# An antibody Fv against the DRBM domain of A464R

The target is the DRBM domain of putative protein A464R from Paramecium bursaria Chlorella virus 1.

Target sequence: NYKDRLLKHTRKVELPRPEFVSVFEKGGANPSFIVDVVINGQKISTGTGKSRKDAEQNASKIALHTMGV

Starting Fv: VH: QVQLVQSGAEVKKPGASVKVSCKASGYTFTDYAMNWVRQAPRQGLEWMGMIYVDKGVTRYAQKFKDRVTMTRDTSTSTVYMELSSLRSEDTAVYYCARTYGDEDLHALDYWGQGTLVTVSS VL: DIVMTQTPLSLSVTPGQPASISCRSSESFLIDDDFTLLYWYLHKPGQPPQLLIYLASNRASGVPDRFSGSGSGTDFTLKISRVEAEDVGVYYCMQDGYTENTFGGGTKVEIK

Co-folded model of the target and the binder:
């Protein structure tokens, strides 16, 4: 669970809690979700998916990769 | 259809604050982020910051971070931008603009009509 | 701070002739591998800005195919293959970055 890993990592290194925030959400037959991970007013990553949960997982995966974790 | 309707023009003195509103309609307000962009006379566009409407998280341009506050009221589908400690250089047209992310990621697809704020002695 | 530099500052173009606008960033974009978060907007007199190009090279819905964007890294170009009277206005590039979004200084396009 990439989101859990990101939350644990930021606590370990004493960064503020990541915020998972909506850039765009569309439900229905062709759902699309775009989520940013924001820490200290900085956009660390953007993730996309067919659910909010998927977009958050993908954003967390990218954030961890960027951080070398 | 998507509409962003901003509050009317304002005249302020140096040192005062201004709060500009942007009322959204025609879409699910909390599904999108909202940006503020200004243009001073004879100047280009300048991004001030944004608010992620779902949780109220903000990102501000460094130039404005100590003077700008962006908020939203989900019950009225309205975002606000407040700029404090006004100077004559803050005279500008202020726009709200919606982030549309589908294929465009962070594009600004719909813009409000603009609000002129004049700061003069 | 990221600086976006546009050249030229203005163009005076005979209708039907091409135009080319350059945008250079002081730093490369680093968000989301393989995505260049660079956008072009047109600000016509009396109207709010409108999106022309997203992700460096993709035309927004309803934008004529005479507009094309290209570039990567720090150097980007907007081309208008045949300028028409309705293309008059100020063109801005914008970069979507970590801390903030940054507009270029603008390029005014006028008809000669």
């Amino acid at each position: 669970n990439y989101k859990d890993r990101l939350l644990k990592h930021t606590r370990k290194v004493e960064l503020p809690r990541p915020e998972f925030v909506s850039v765009f959400e569309k439900g229905g037959a062709n759902p699309s979700f775009i989520v940013d991970v924001v820490i200290n007013g900085q956009k660390i990553s953007t993730g996309t998916g067919k659910s909010r949960k998927d977009a958050e997982q993908n954003a967390s995966k990218i954030a961890l990769h960027t951080m070398g974790v | 259809q998507v509409q962003l309707v901003q509050s009317g023009a304002e005249v302020k003195k140096p040192g005062a604050s201004v709060k500009v509103s942007c009322k959204a309609s025609g879409y699910t307000f909390t599904d999108y982020a909202m940006n503020w962009v200004r243009q001073a006379p004879r100047q280009g566009l300048e991004w001030m910051g944004m608010i992620y409407v779902d949780k109220g998280v903000t990102r501000y341009a460094q130039k404005f971070k100590d003077r700008v506050t962006m908020t939203r009221d989900t019950s009225t589908s309205t975002v606000y931008m407040e700029l404090s400690s006004l100077r004559s250089e803050d005279t500008a047209v202020y726009y709200c603009a919606r982030t549309y992310g589908d294929e465009d990621l962070h594009a600004l697809d719909y813009w409000g009509q603009g609000t002129l704020v004049t700061v003069s002695s | 701070d990221i600086v976006m530099t546009q050249t030229p500052l203005s163009l005076s173009v005979t209708p039907g002739q091409p135009a080319s606008i350059s945008c250079r960033s002081s730093e490369s974009f680093l968000i989301d591998d393989d995505f260049t978060l660079l956008y072009w907007y047109l600000h016509k007199p009396g109207q709010p800005p409108q999106l022309l190009i997203y992700l460096a090279s993709n035309r927004a819905s309803g934008v004529p195919d005479r507009f094309s964007g290209s570039g990567s890294g720090t150097d980007f170009t907007l081309k208008i293959s045949r300028v028409e009277a309705e293309d008059v206005g100020v063109y801005y590039c914008m970069q979507d970055g970590y801390t903030e979004n940054t507009f270029g200084g603008g390029t005014k396009v006028e008809i000669k």

The site lies mostly on the target's strands, where hydrophobic Val21, Val23, Phe24, Ile34 and Val38 sit among charged Glu25, Lys26, Asp36 and Lys43. Target helices add Arg52, Ile62 and Thr66.

Binder residues are marked heavy or light, and all others belong to the target. Numbering is sequential along each chain. Every structure here is a computed model, and every binding outcome a prediction rather than a measurement. Each variant is built on the baseline, the best design so far.

## Heavy CDR1 and CDR2

Problem. Heavy Asp54 forms a salt bridge with Arg52 and hydrogen-bonds to the Ser22 backbone, while heavy Lys55 bonds to the Phe20 backbone. Is the heavy Asp54Asn, Lys55Leu variant predicted to bind more tightly or more loosely than the baseline?

Solution. More loosely. No reliable pose emerges. Losing the salt bridge may contribute, but the mutations are not tested separately.

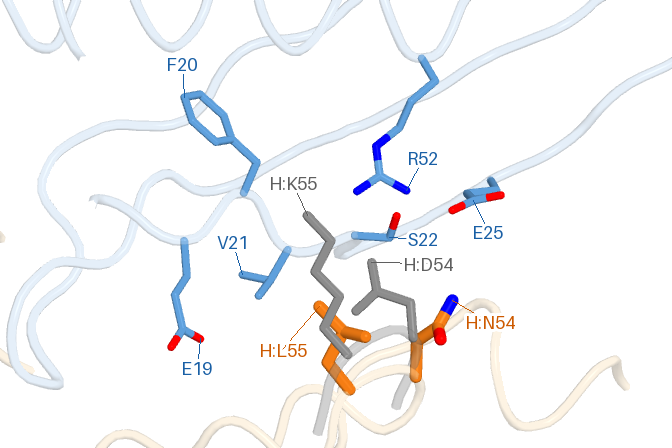
Heavy Asp54Asn and Lys55Leu near target Phe20, Ser22 and Arg52, with old side chains gray, new ones orange and target residues blue. Here and below, any dashes link polar atoms that lie close in one sampled model; a bond that most other predictions lack is treated as absent in the text.

Problem. Heavy Tyr32 rests on Phe24. Heavy Tyr52 covers Val21, Val23 and Val38 and hydrogen-bonds to Asp36. With heavy Tyr32Ile and Tyr52Leu, would predicted binding strengthen?

Solution. No, it would weaken, and the Fv's placement becomes uncertain. Aliphatic side chains probably replace these rings poorly, and leucine cannot supply the hydrogen bond.

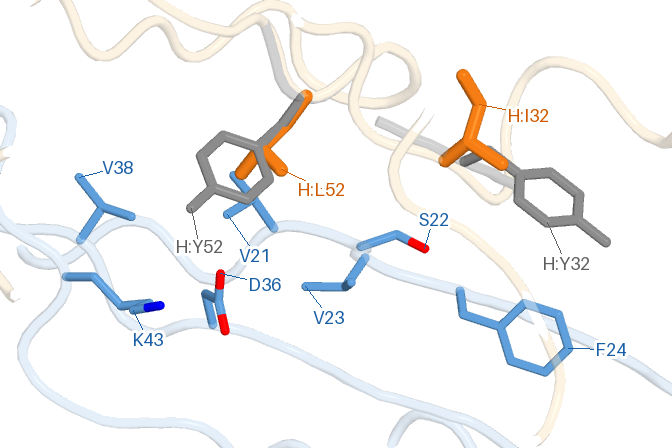
Heavy Tyr32Ile and Tyr52Leu, laid onto the baseline pose near target Phe24 and Asp36.

## The CDR1 and CDR3 loops

Problem. Heavy Asp31 makes backbone hydrogen bonds with Phe24 and Glu25 but sits near the latter's negative charge. Light Glu100, in CDR3, has no steady contact. Would heavy Asp31Asn with light Glu100Gln likely compromise the hold on the target?

Solution. Unlikely; the hold is predicted to tighten, and both mutations enter the baseline. Heavy Asn31 keeps backbone pairing with Glu25, and heavy Leu105 gains contact with Ile34. Relief of repulsion is plausible, though neither mutation can be credited alone.

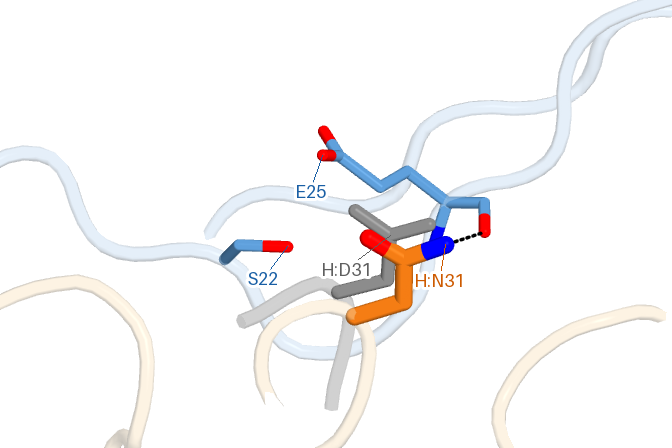
Heavy Asp31Asn beside target Ser22 and Glu25.

Problem. Light Asp32, in CDR1, lies against Ile62. Is light Asp32Phe expected to make a tighter or a looser binder?

Solution. Neither; predicted affinity roughly matches the baseline, which stands. The ring also meets Ile62, and heavy Thr99 gains contact with Val23. A hydrophobic partner for Ile62 seems insufficient by itself.

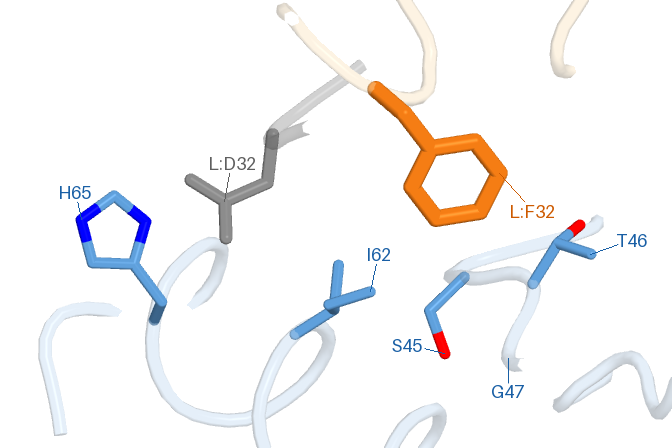
Light Asp32Phe near target Thr46 and Ile62.

Problem. Heavy Tyr32 contacts Phe24, and light Gly97, in CDR3, grazes Lys43. If the binder carried heavy Tyr32Arg and light Gly97Asp, would modelled binding get stronger?

Solution. No, it would weaken instead. The arginine still meets Phe24, but the aspartate finds no lasting partner. Heavy His106 and light Tyr98 gain contacts with Lys43, while heavy Tyr100 leaves Phe24 and heavy Leu105 leaves Ile34. The lost hydrophobic packing may outweigh the gains.

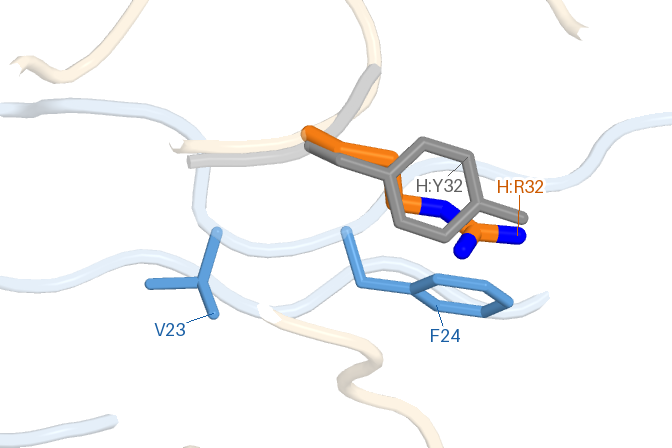
Heavy Tyr32Arg beside target Val23 and Phe24.

Problem. In the CDR3 loops, heavy His106 touches Val23 and Thr46 and hydrogen-bonds to Asp36, while light Tyr98 touches Ile44 and pairs backbones with Lys43. Would heavy His106Asn with light Tyr98Asp compromise the predicted hold?

Solution. Yes, probably. The asparagine makes no steady contact, and the aspartate only brushes Gln42 and Lys43. Both may be too short and polar to replace the rings.

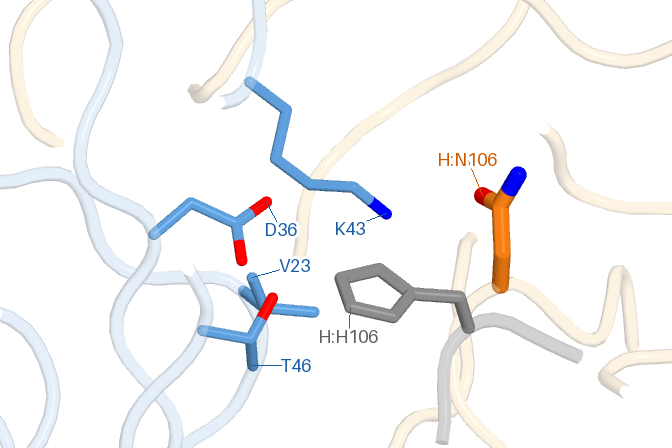
Heavy His106Asn near target Val23, Asp36 and Thr46.

Problem. Heavy Asp109, in CDR3, has no stable target contact. Is the heavy Asp109Glu variant computed to be tighter or looser?

Solution. Tighter, and it becomes the baseline. The glutamate has no stable contact either, heavy Tyr100 loses its packing against Phe24, and heavy Asp102 loses its salt bridge with Lys26. The contacts do not explain the gain.

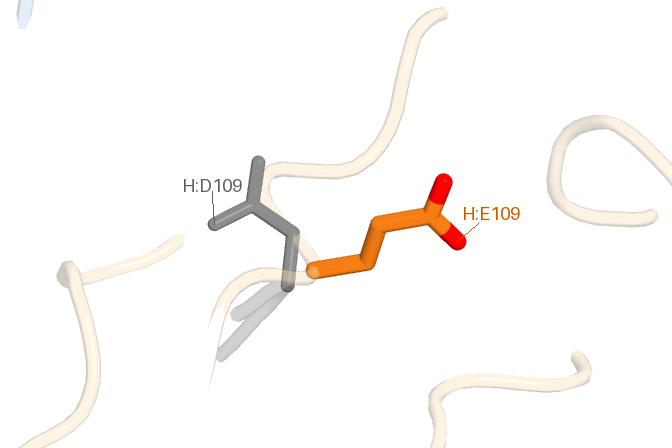
Heavy Asp109Glu, with no target residue close enough to draw.

## Heavy loops along the Val21 to Glu25 strand

Problem. Heavy Tyr32 still leans on Phe24. Would heavy Tyr32Trp strengthen predicted binding?

Solution. No, it would weaken greatly. The model settles on no dependable pose, so a poor fit for the larger ring is only an inference.

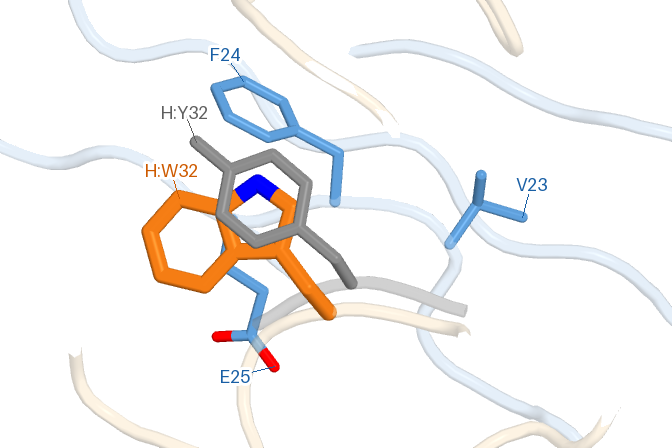
Heavy Tyr32Trp near target Val23, Phe24 and Glu25.

Problem. Heavy Ala33, in CDR1, skims Ser22 and Val23. Heavy Tyr52 touches Val21 and Val38 and bonds to Asp36. Would heavy Ala33Val with Tyr52Phe compromise the modelled hold?

Solution. Yes, severely, leaving no trustworthy pose. Phenylalanine lacks the hydroxyl that can bond to Asp36, and valine may crowd the strand. Either could be responsible.

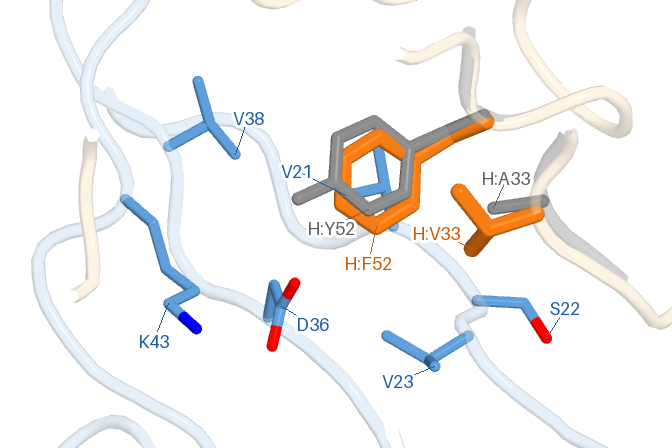
Heavy Ala33Val and Tyr52Phe, laid onto the baseline pose near target Val23 and Asp36.

Problem. Heavy Asp54 bridges to Arg52 and bonds to the Ser22 backbone, while heavy Asp102, in CDR3, touches Phe24. Is the heavy Asp54Gln, Asp102Gln variant predicted to be tighter or looser?

Solution. Far looser. Heavy Gln54 hydrogen-bonds to Glu25 and Arg52, and heavy Gln102 stays on Phe24. However, the pose shifts, taking heavy Lys55 off Val21 and heavy Val57 off Val38. The longer, neutral side chains may unseat heavy CDR2.

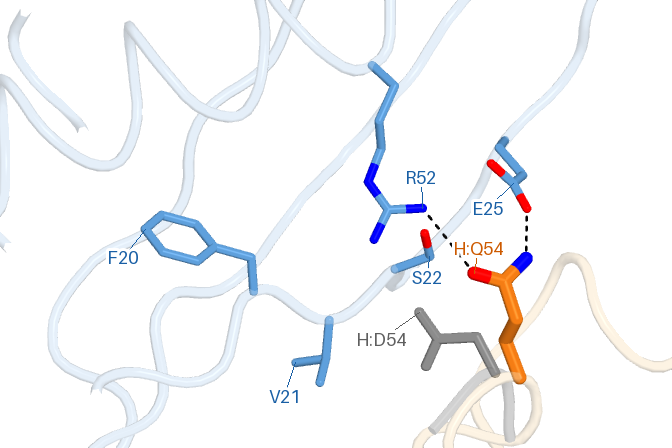
Heavy Asp54Gln near target Ser22, Glu25 and Arg52.

## The light loops and the valine patch

Problem. Light Asp32 now lacks a steady contact, while light Tyr98 touches Ile44 and pairs backbones with Lys43. With light Asp32Phe and Tyr98Arg, would computed binding get stronger?

Solution. Yes, and both are carried forward. The phenylalanine grazes Ile62, while the arginine keeps the Lys43 pairing and hydrogen-bonds to the Ile44 backbone. Since light Asp32Phe alone changed little on an earlier baseline, the arginine or the combination probably supplies the gain.

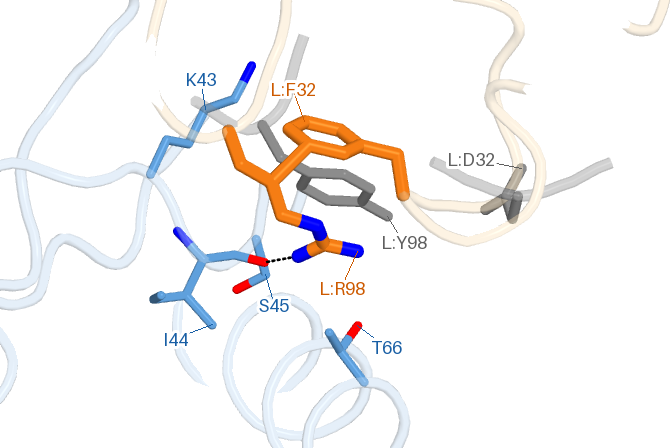
Light Asp32Phe and Tyr98Arg with target Lys43, Ile44 and Thr66.

Problem. In CDR3, heavy Thr99 touches Val23 and bonds to its backbone, while heavy Tyr100 only brushes Phe24. Would heavy Thr99Ile with Tyr100Gly likely compromise the hold?

Solution. Unlikely; the hold is predicted to tighten greatly, giving a new baseline. Heavy Ile99 spans Val23 and Phe24, and heavy Gly100 just reaches Phe24. Heavy Ala33 settles against Val23 and light Asp96 gains a backbone hydrogen bond to Lys43, although heavy Asp54 leaves Ser22 and heavy Lys55 leaves Val21. Isoleucine plausibly suits this hydrophobic surface and glycine may let the loop adjust, but their shares are unknown.

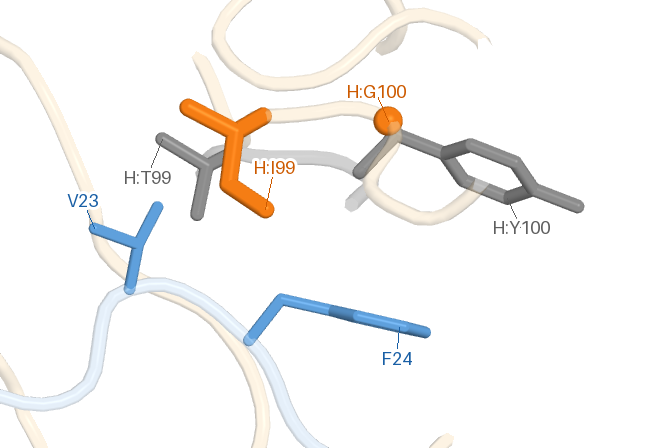
Heavy Thr99Ile and Tyr100Gly beside target Val23 and Phe24.

Problem. Heavy Tyr52 lies across Val21, Val23 and Val38 and bonds to Asp36. Is heavy Tyr52Trp expected to tighten or loosen binding?

Solution. To loosen it greatly, with no convincing pose. Tryptophan is bulkier and lacks the hydroxyl, so it probably cannot reproduce tyrosine's mix of packing and hydrogen bonding.

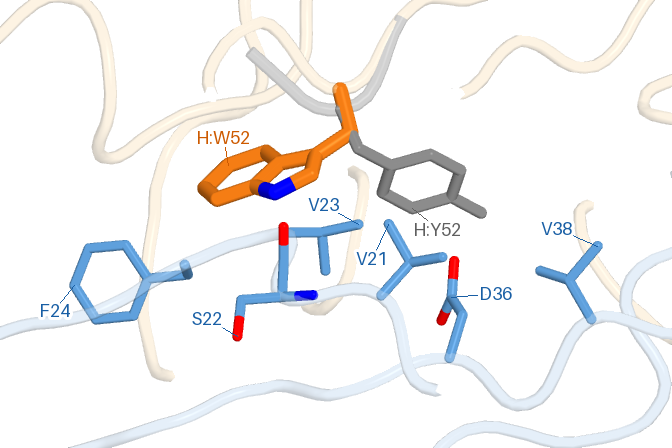
Heavy Tyr52Trp among target Val21, Val23, Asp36 and Val38.

Problem. Light Thr99, in CDR3, pairs backbones with Lys43. Would light Thr99Ile strengthen predicted binding?

Solution. No, it would stay about the same, and the baseline stands. Isoleucine keeps the pairing and adds contact with Gln42, suggesting that the backbone matters more than the side chain here.

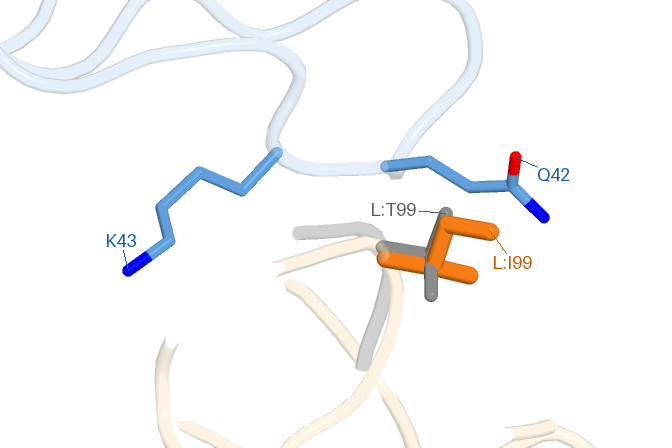
Light Thr99Ile beside target Gln42 and Lys43.

## Around target Phe24, Glu25 and Ile34

Problem. Heavy Asn31 rests on Glu25 and hydrogen-bonds to its backbone. Would heavy Asn31Asp likely compromise the hold?

Solution. Unlikely; the predicted hold is about the same, and asparagine stays. Backbone pairing survives although like charges are neighbours again. This cautions against crediting the earlier gain to charge relief here alone.

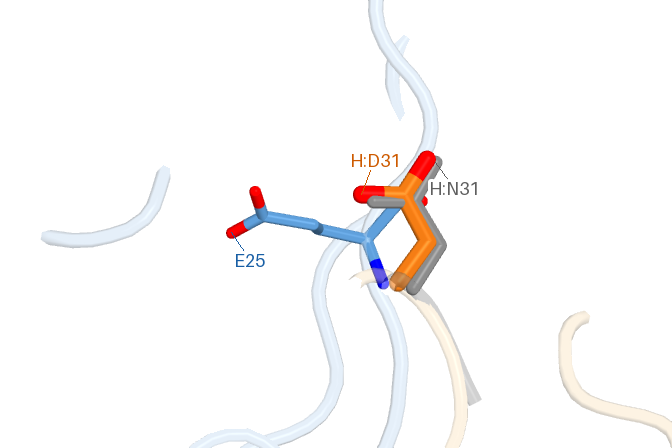
Heavy Asn31Asp beside target Glu25.

Problem. Heavy Asn31 pairs with Glu25, and heavy Gly101, in CDR3, lightly touches Phe24 and Ile34. Is the heavy Asn31Trp, Gly101Lys variant modelled as tighter or looser?

Solution. Far looser. Tryptophan bonds to Glu25 and reaches Lys26, lysine meets Phe24, and heavy CDR2 regains contacts with Val21 and Ser22. Yet heavy Ala33 loses its packing against Val23, and light Asp96 its backbone bond to Lys43. The added bulk may disturb how the Fv sits.

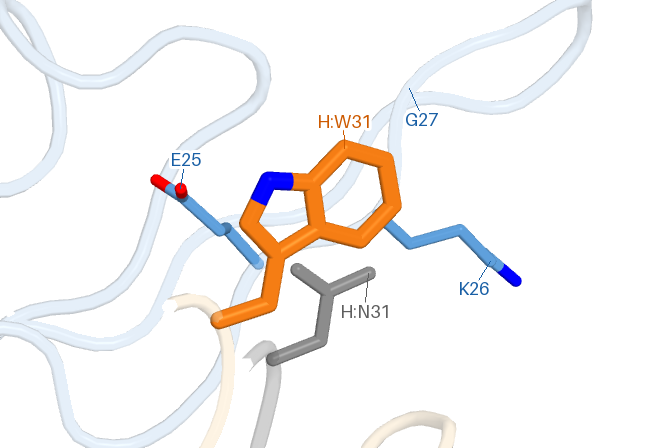
Heavy Asn31Trp near target Glu25 and Lys26.

Problem. Heavy Tyr32 contacts Phe24, and heavy Gly101 skims Phe24 and Ile34. With heavy Tyr32Trp and Gly101Leu, would predicted binding get stronger?

Solution. No, it would weaken sharply. Tryptophan meets Phe24, but leucine finds no steady partner. Heavy CDR2 again regains contacts while heavy Ala33 and light Asp96 suffer the same losses, and heavy Asp102 loses its salt bridge with Lys26. Heavy Tyr32Trp was damaging alone, so the leucine need not be to blame.

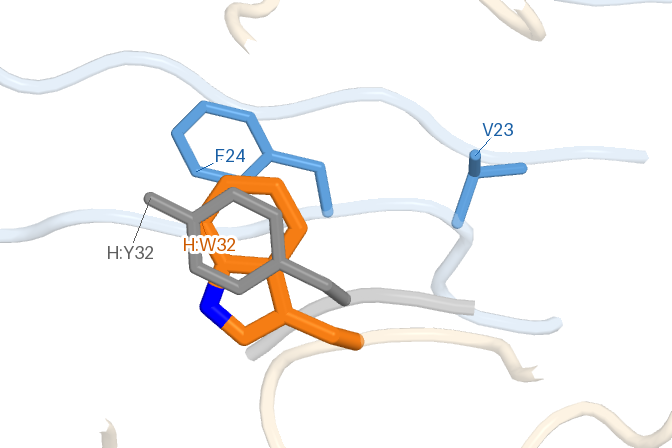
Heavy Tyr32Trp beside target Val23 and Phe24.

Problem. Heavy Leu105, in CDR3, nestles against Ile34. Would heavy Leu105Tyr compromise the computed hold?

Solution. Yes, probably. Tyrosine makes only glancing contact with Ile34, suggesting that the flat ring fits less well than branched leucine.

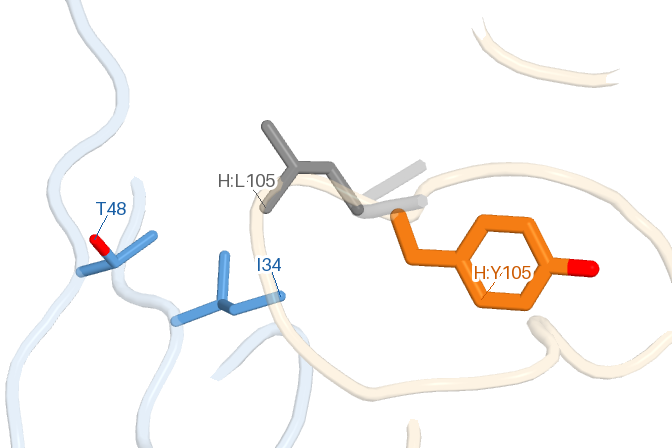
Heavy Leu105Tyr near target Ile34 and Thr48.

## The whole interface

The best design carries heavy Asp31Asn, Thr99Ile, Tyr100Gly and Asp109Glu, with light Asp32Phe, Tyr98Arg and Glu100Gln. It is predicted to bind far better than the start, and its interface is modelled with confidence.

Final Fv: VH: QVQLVQSGAEVKKPGASVKVSCKASGYTFTNYAMNWVRQAPRQGLEWMGMIYVDKGVTRYAQKFKDRVTMTRDTSTSTVYMELSSLRSEDTAVYYCARIGGDEDLHALEYWGQGTLVTVSS VL: DIVMTQTPLSLSVTPGQPASISCRSSESFLIFDDFTLLYWYLHKPGQPPQLLIYLASNRASGVPDRFSGSGSGTDFTLKISRVEAEDVGVYYCMQDGRTQNTFGGGTKVEIK

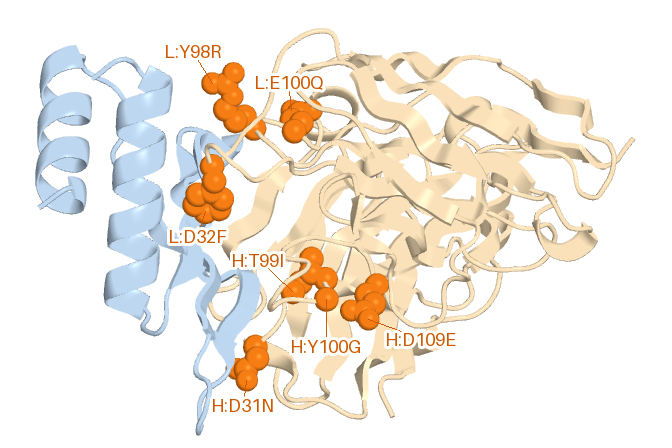
The final complex, with the target pale blue, the binder pale orange and side chains that differ from the start as orange spheres.

The predictions favor closely fitted hydrophobic side chains over the target's strands: heavy Ile99 on Val23 and Phe24, introduced together with heavy Gly100, along with heavy Tyr32 on Phe24 and heavy Leu105 on Ile34. Heavy Tyr52 and heavy His106 offer rings that both pack against the valine patch and hydrogen-bond to Asp36.

Around this core, the favored design pairs heavy Asp102 with Lys26 and light Asp96 with Lys43. Light Phe32 covers Thr46 and Ile62, though it helps only in company with light Arg98. Heavy Asn31 and light Thr99 bond through their backbones and tolerate the modest substitutions tried.

The predictions argue against replacing heavy Tyr32 or Tyr52, even with tryptophan, and against tyrosine in place of heavy Leu105. Less certainly, because the evidence comes from paired mutations, they favor keeping heavy Ala33 and Gly101 small and retaining heavy Asp54 and His106. Over these strands, fit appears to matter more than bulk.